# Substitutions in a minibinder against a YchJ family protein

The target was a YchJ family protein from *Treponema socranskii*, possibly a single domain of it.

Target sequence: MTNEKIDMCPCGSGKKYADCCEPVITGKTKAATAEALMRARYTAYVVHEIDFIVNTCKEGEGRGDIDRKATEDWSNQSVWHGLKILRTEKGAAGDTEGIVEFEADYTRHGLRDKHHETAAFEKTDGEWL

Starting binder sequence: QRRRLPLSWRRRRGRGISFSFSVDVDEDGVASNVPPVFGSRPLPRLRRRVDSDEDLEDFVDDVRDAIDRYFQ

The predicted pose of the binder on its target:
């Protein structure tokens, strides 16, 4: 369960990791859209970049609301099988709010399941969060 | 013995949204709903020791109530 070399991006965009989520996760670029941020967060769970997930939570930086240990456990204890983006609403580069509806397919503790969510994102100071 | 209860939630009013969530019960009998954080705002999280199926059902109800409040 390591961040060995990854060719295709785990987010399922069809792009290489280095050309899709890696620059966003490592801070080389900012996510241009809410969807790009969502893909990067999913991929961070796959590649175990917990700091990225914690640091991109809006409001109070998520420190009081996000459980870092639980987030780390989700990343480390899950086998991630894929991400499907079902729809988006706003969230383009010129927007300040965005909605991304998705399914993340995983196996955790030996049980396979899907996490379906309609996730809200906001652009603050030019960054999607 | 670890257990997982896959569940779903759907908003009754306003924009039609829904999501899945789960309640895990670990080997020590601690039930939790600590979903992964994907959006800007973490979904509600609860944790409670449960000693019976009734306790577990009560916990699930409390999780649904918290989610209802989150999406008011």

All structures and binding outcomes described here were computed rather than measured.

## Round 1: Arg15 to Tyr and Pro35 to Asp

In the starting binder, the first reference, loop residue Arg15 formed a salt bridge with target Glu89, while Pro35 grazed target Trp74. Replacing them with Tyr and Asp was computed to be unfavorable. The variant could not be placed reliably on the target. Losing either the charge pair or proline's rigidity may have contributed.

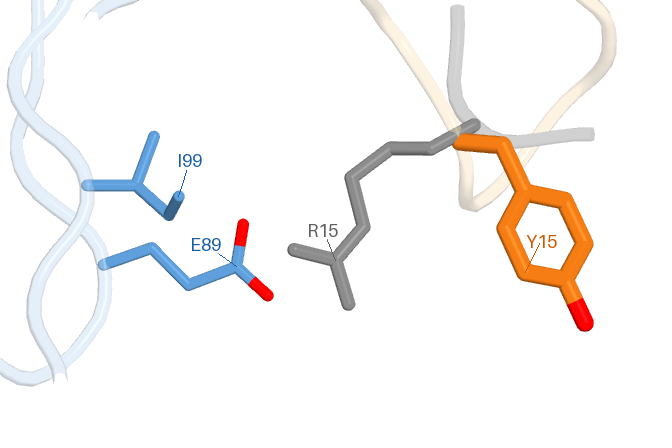
Arg15 to Tyr near target Glu89 and Ile99, with the old side chain gray, the new one orange and target residues blue. In every panel, a dashed line is a polar contact in that particular model; a bond that most other predictions lack is treated as absent in the text.

## Round 2: Arg4 to Gln and Val34 to Tyr

Arg4, on the binder's first strand, lay against target Leu111 and hydrogen-bonded to the backbone of Arg108, close to that residue's like charge. Val34 made a backbone hydrogen bond to target Trp74. The calculation disfavored the pair of substitutions. No dependable pose emerged to show which was responsible.

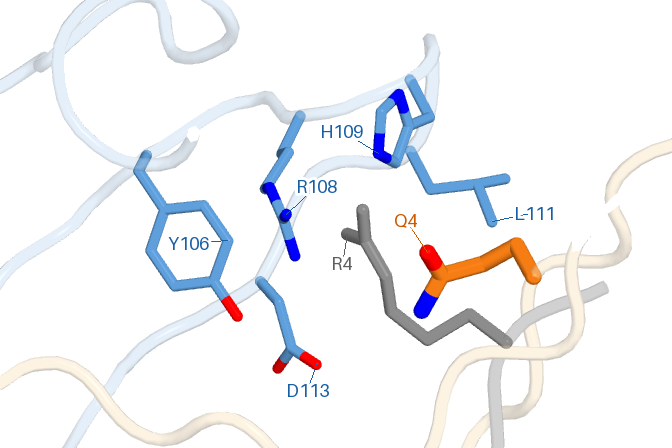
Arg4 to Gln, laid onto the earlier design's pose, near target Arg108, Leu111 and Asp113.

## Round 3: Arg45 to Tyr

Binder loop residue Arg45 hydrogen-bonded to the backbone of target Asp65 and rested on Asp67. With Tyr here, the binder was predicted to bind more tightly and became the reference. The ring packed on target Ala70, while binder Pro35 settled against target Trp74 and His115, and binder Pro36 shifted from His115 toward Ala70. A flat ring probably suited alanine's small nonpolar surface better than a flexible, charged chain did.

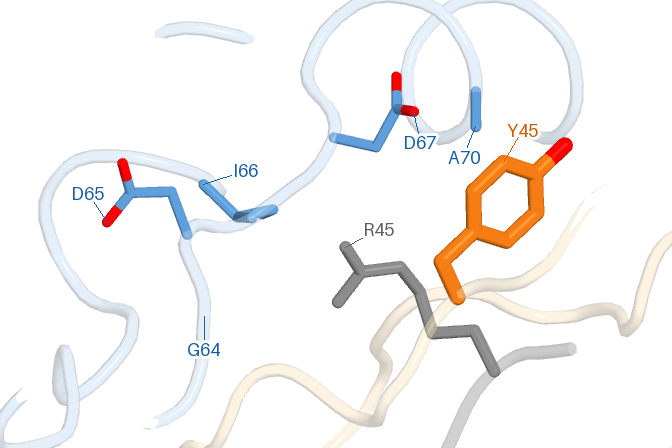
Arg45 to Tyr beside target Asp65, Asp67 and Ala70.

## Round 4: Gly16 to Gln

Gly16, in a binder loop, only brushed target Thr118. Gln was computed to be unfavorable and left the binding pose uncertain. The contacts did not explain this, although the loop may have needed a backbone shape that glycine adopts easily.

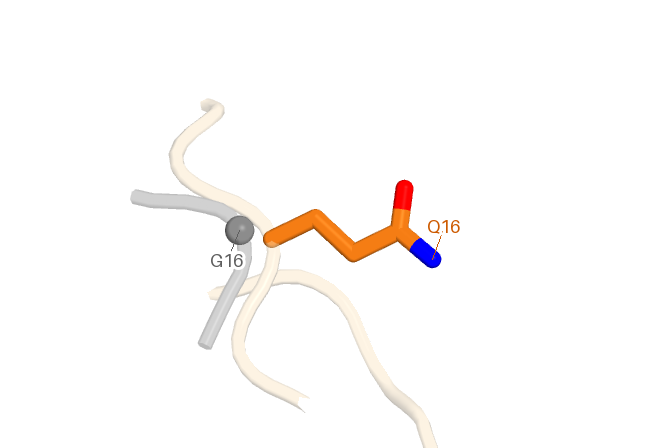
Gly16 to Gln, with no target residue close enough to be drawn.

## Round 5: Phe38 to Ser and Gly39 to His

Binder Phe38 occupied a largely aromatic pocket that included target Met38, Tyr42, Tyr45, Trp80, Phe102 and His115. The backbone of neighboring Gly39 hydrogen-bonded to target Arg41 and Glu117. Together, the substitutions left predicted binding about unchanged, and the reference was kept.

Ser38 made only glancing contacts, while His39 retained the backbone bond to Arg41 and hydrogen-bonded to Glu117. The contacts did not explain why so much packing could be lost at so little cost.

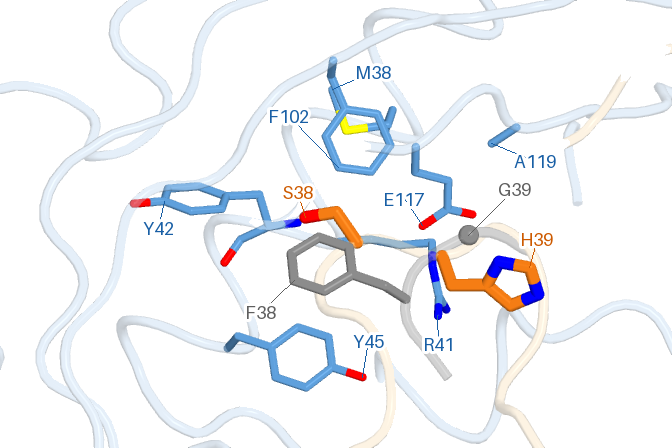
Phe38 to Ser and Gly39 to His among target Arg41, Tyr42, Tyr45, Phe102 and Glu117.

## Round 6: Phe38 to Tyr

This substitution added a hydroxyl to the binder ring lying in that pocket. It was strongly disfavored by the calculation, and no reliable complex was obtained. Since the smaller Ser had been tolerated alongside His39, the likely difficulty was extra length, with a polar tip driven deep into a snug site.

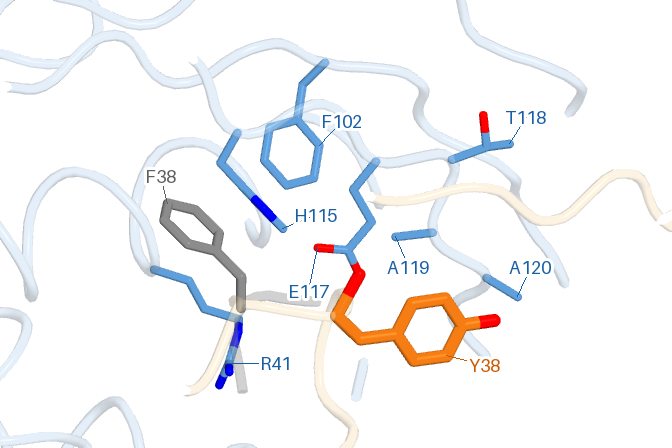
Phe38 to Tyr near target Arg41, Phe102 and His115.

## Round 7: Asp24 to Tyr and Val34 to Pro

Asp24, on the binder's second strand, formed a salt bridge with target Arg108, and Val34 made light contact with target Trp74 and Arg108. The double variant was predicted to bind much more tightly and became the reference.

Tyr24 packed on target Arg108, His109 and Leu111 and hydrogen-bonded to Asp113, while Pro34 lay against Trp74. Nearby, binder Phe21 gained packing on target His115, and binder Ser22 a hydrogen bond to Asp113. Broader packing and a stiffer loop plausibly outweighed the lost salt bridge, but neither substitution could be credited alone.

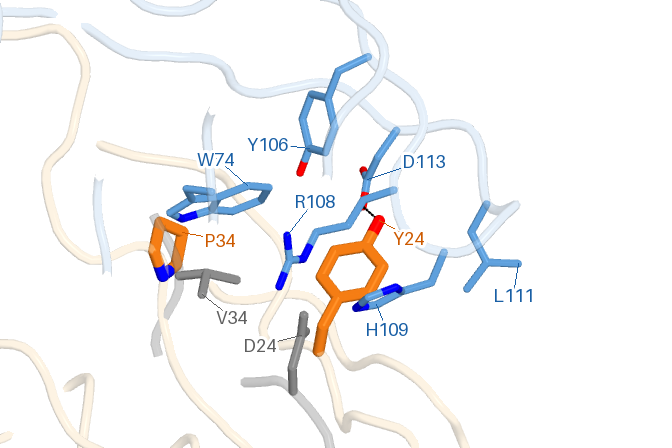
Asp24 to Tyr and Val34 to Pro near target Trp74, Arg108, Leu111 and Asp113.

## Round 8: Arg4 to Lys and Tyr45 to Gly

Binder Arg4 now touched target Leu111, bonded to the backbone of Arg112 and formed a salt bridge with Asp113. Binder Tyr45 covered target Asp67 and Ala70. This combination was computed to be highly unfavorable, with no trustworthy pose. Lys preserved the charge, whereas Gly removed a whole ring and loosened the loop, making Gly the likelier, though unproven, cause.

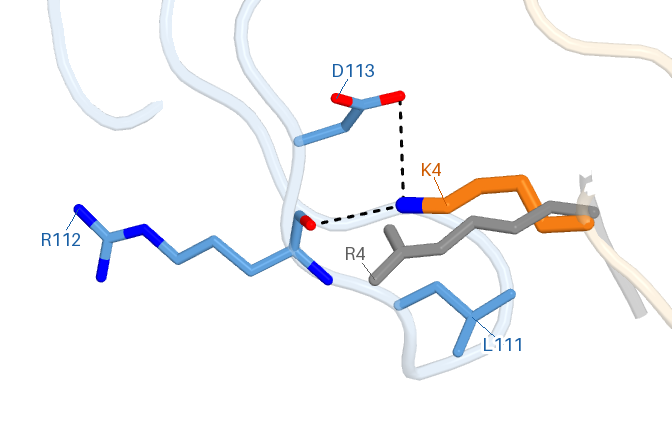
Arg4 to Lys beside target Leu111, Arg112 and Asp113.

## Round 9: Ser20 to Gln and Pro36 to Phe

Binder Ser20 paired backbone to backbone with target His116, and loop residue Pro36 rested on target Tyr45, Ile66 and Thr71. The calculation favored these substitutions, and both passed into the new reference.

Gln20 kept the same strand pairing. Phe36 reached into a cluster of target rings: Tyr45, Trp74, Trp80, Tyr106 and His115. Binder Tyr24 also shifted away from target Arg108 and His109 to pack on Trp74 and hydrogen-bond to Tyr106. Aromatic packing by Phe36 was the most apparent explanation, although it was not tested apart from Gln20.

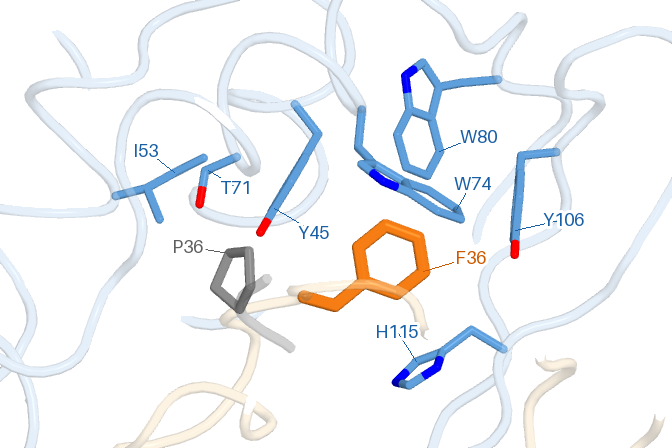
Pro36 to Phe among target Tyr45, Trp74, Trp80, Tyr106 and His115.

## Round 10: Phe21 to His and Ser40 to Asp

Phe21, on the binder's second strand, packed on target His115. Ser40 paired its backbone with target Ala120 and also hydrogen-bonded to the main chain of Ala120 and Leu129. The variant was predicted to bind far more weakly.

His21 still touched His115 and added a hydrogen bond. Asp40 kept the backbone pairing and added one with target Lys58, but lost serine's other bonds. Unlike a hydroxyl, a carboxylate cannot donate to backbone carbonyls, which may have mattered, as may the greater polarity of His21.

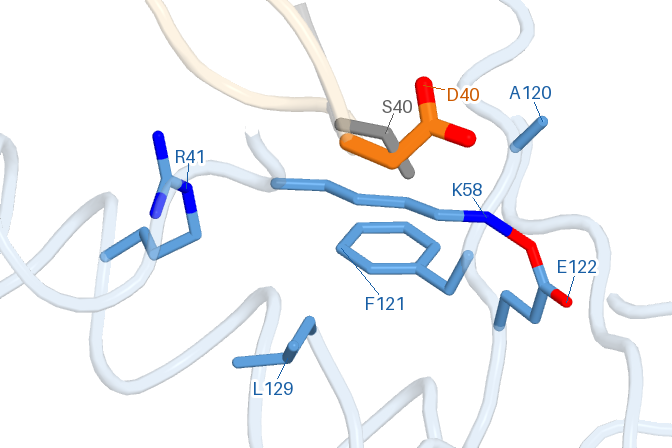
Ser40 to Asp near target Lys58, Ala120, Glu122 and Leu129.

## Round 11: Pro35 to Val

Binder Pro35 sat against target Ala70 and Trp74. Val was disfavored by the calculation. It kept the Ala70 contact and gained a backbone bond to target Tyr45, but left Trp74 for Thr71, and binder Tyr24 lost its bond to target Tyr106. Proline probably helped hold the loop against the tryptophan, consistent with the round 1 result that included Asp here.

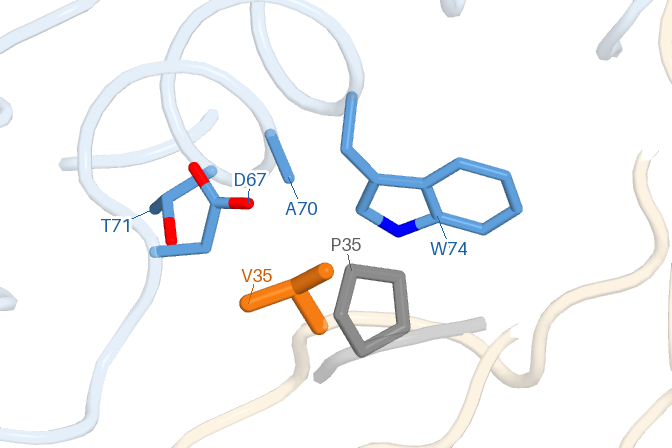
Pro35 to Val beside target Ala70, Thr71 and Trp74.

## Round 12: Ile17 to Phe and Pro34 to Arg

These binder loop residues packed on target Ala120 and Trp74, respectively. Their joint replacement was computed to be very unfavorable, and the binder's position became uncertain. Phe may have crowded its site, or Arg may have given up useful rigidity beside the tryptophan.

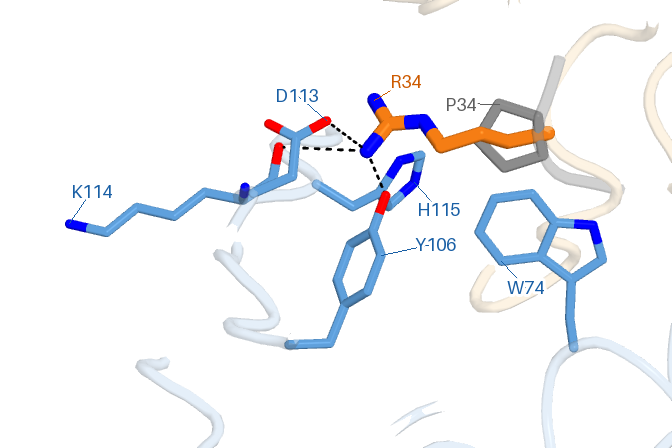
Pro34 to Arg near target Trp74, Tyr106 and His115.

## Round 13: Gly39 to Met

Binder Gly39 contacted target Arg41 through a backbone hydrogen bond. With Met, the binder was predicted to bind more weakly. The bond survived, and the side chain packed on target Glu117, Ala119 and Phe121, but binder Phe36 lost target Trp80 and binder Tyr24 lost its bond to Tyr106. Added bulk seemed to displace the loop. His may have been tolerated here earlier because residue 38 shrank at the same time.

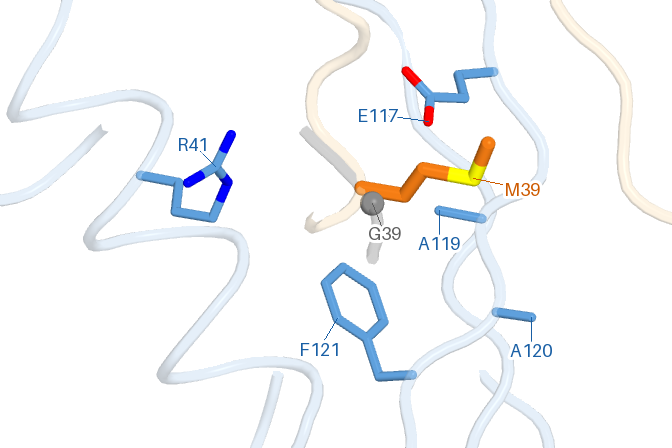
Gly39 to Met near target Arg41, Glu117, Ala119 and Phe121.

## Round 14: Phe38 to Tyr and Gly39 to Tyr

Binder Phe38 packed on target Tyr42, Tyr45, Phe102 and His115, and both it and Gly39 made backbone bonds to target Arg41. The calculation strongly disfavored the paired tyrosines.

Tyr38 kept the pocket contacts, and Tyr39 lay on target Ala119 and Ala120. However, both lost their bonds to Arg41, which bonded to binder Val37 instead. Enlarging both residues probably forced the loop out of its earlier position.

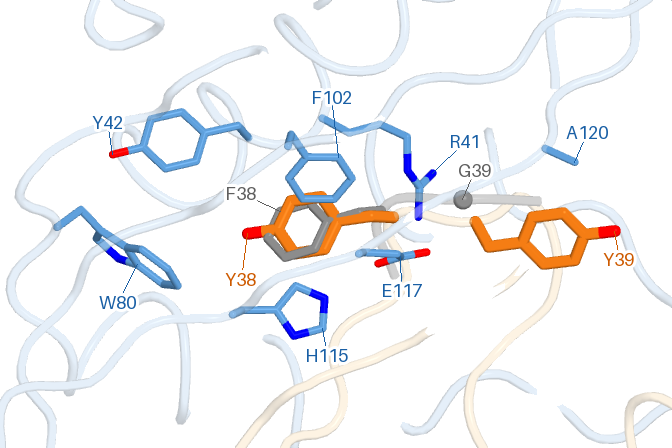
Phe38 to Tyr and Gly39 to Tyr among target Arg41, Tyr42, Phe102, His115 and Ala120.

## Round 15: Arg4 to Gln and Tyr24 to Phe

Binder Arg4 formed a salt bridge with target Asp113, while binder Tyr24 packed on Trp74, Leu111 and Asp113 and hydrogen-bonded to Tyr106 and Asp113. The substitutions were computed to be roughly neutral, so the reference stood.

Gln4 lost the salt bridge but still contacted target Leu111 and the Arg112 backbone. Phe24 lost the hydrogen bonds but extended its packing to target Tyr106 and Arg108. The ring at 24 thus appeared more important than its hydroxyl, and the charge at 4 seemed dispensable in this setting.

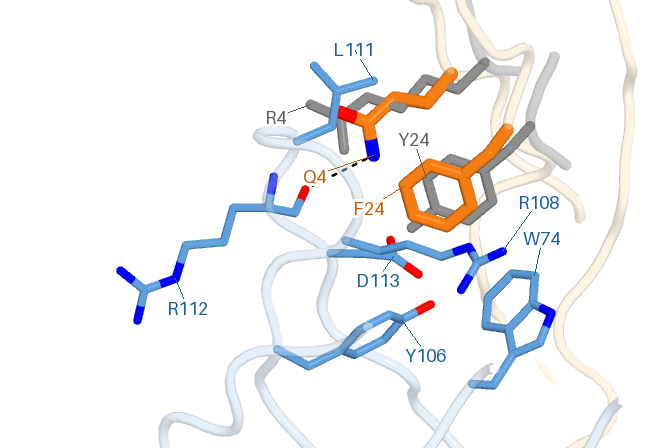
Tyr24 to Phe and Arg4 to Gln near target Trp74, Tyr106, Leu111 and Asp113.

## Round 16: Tyr24 to Asp and Phe36 to His

Binder Tyr24 and Phe36 both touched target Trp74, with Phe36 also contacting Tyr45, Trp80, Tyr106 and His115. Much weaker binding was predicted for this variant.

Asp24 regained the salt bridge with target Arg108 but gave up the packing. His36 turned toward target Cys57, Ile66 and Thr71, hydrogen-bonding to Tyr45 and Thr71. These polar contacts apparently could not replace the burial of aromatic surface, though each substitution's share was unresolved.

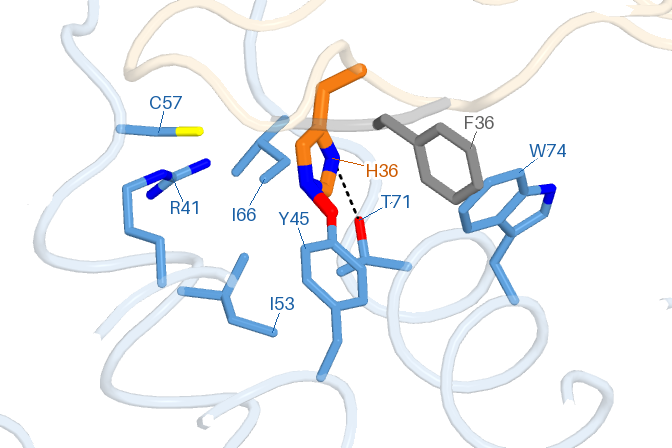
Phe36 to His near target Tyr45, Cys57, Ile66 and Thr71.

## Round 17: Gly39 to Asp

Binder Gly39, with its backbone bonded to target Arg41, was next given an acidic side chain. This was computed to be strongly unfavorable. Asp39 kept the bond and touched target Ala119, but placed its negative charge near Glu117, while binder Tyr24 again lost its bond to target Tyr106. Repulsion on top of crowding could explain why Asp fared worse than Met.

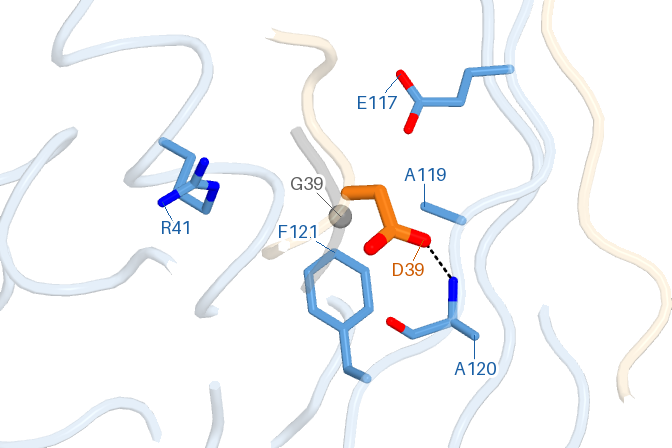
Gly39 to Asp near target Arg41, Glu117 and Ala119.

## The final design and the target's preferences

The best design was the reference from round 9, carrying Ser20 to Gln, Asp24 to Tyr, Val34 to Pro, Pro36 to Phe and Arg45 to Tyr. It was predicted to bind far more tightly than the starting binder, with a confidently modelled interface.

Final binder sequence: QRRRLPLSWRRRRGRGISFQFSVYVDEDGVASNPPFVFGSRPLPYLRRRVDSDEDLEDFVDDVRDAIDRYFQ

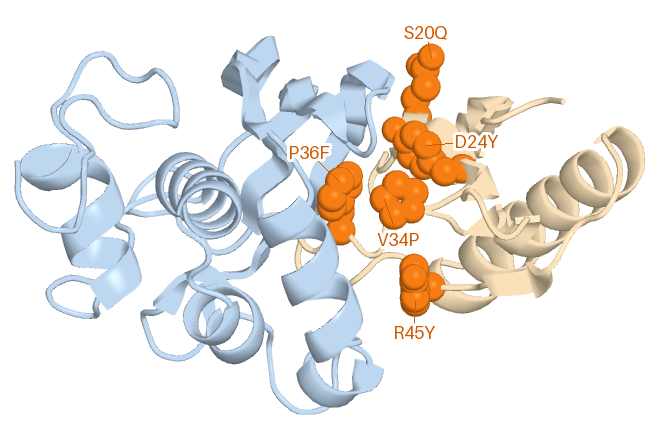
The final complex, with the target pale blue, the binder pale orange and side chains that differ from the start as orange spheres.

The predictions favored a binder that paired its second strand with target His116 and Thr118 and laid a ring-rich loop across the target's aromatic surface. The preferred designs had Tyr or Phe at binder position 24, prolines at 34 and 35 against target Trp74, Phe36 in the aromatic cluster and Tyr45 over target Ala70. Support for positions 24, 34 and 36 came only from paired substitutions.

The rest of that loop favored a close fit: Phe38 in the pocket by target Phe102, Gly39 against Arg41 and, less certainly, Ser40 bonding to the target backbone. A small residue at 38 was tolerated together with His39, but brought no gain.

The calculations argued against Tyr at 38, a side chain at 39 beside a large residue 38, negative charge near target Glu117, and replacing Gly16 or Pro35. They generally favored well-fitted ring packing over additional polar contacts, provided the backbone hydrogen bonds stayed in place.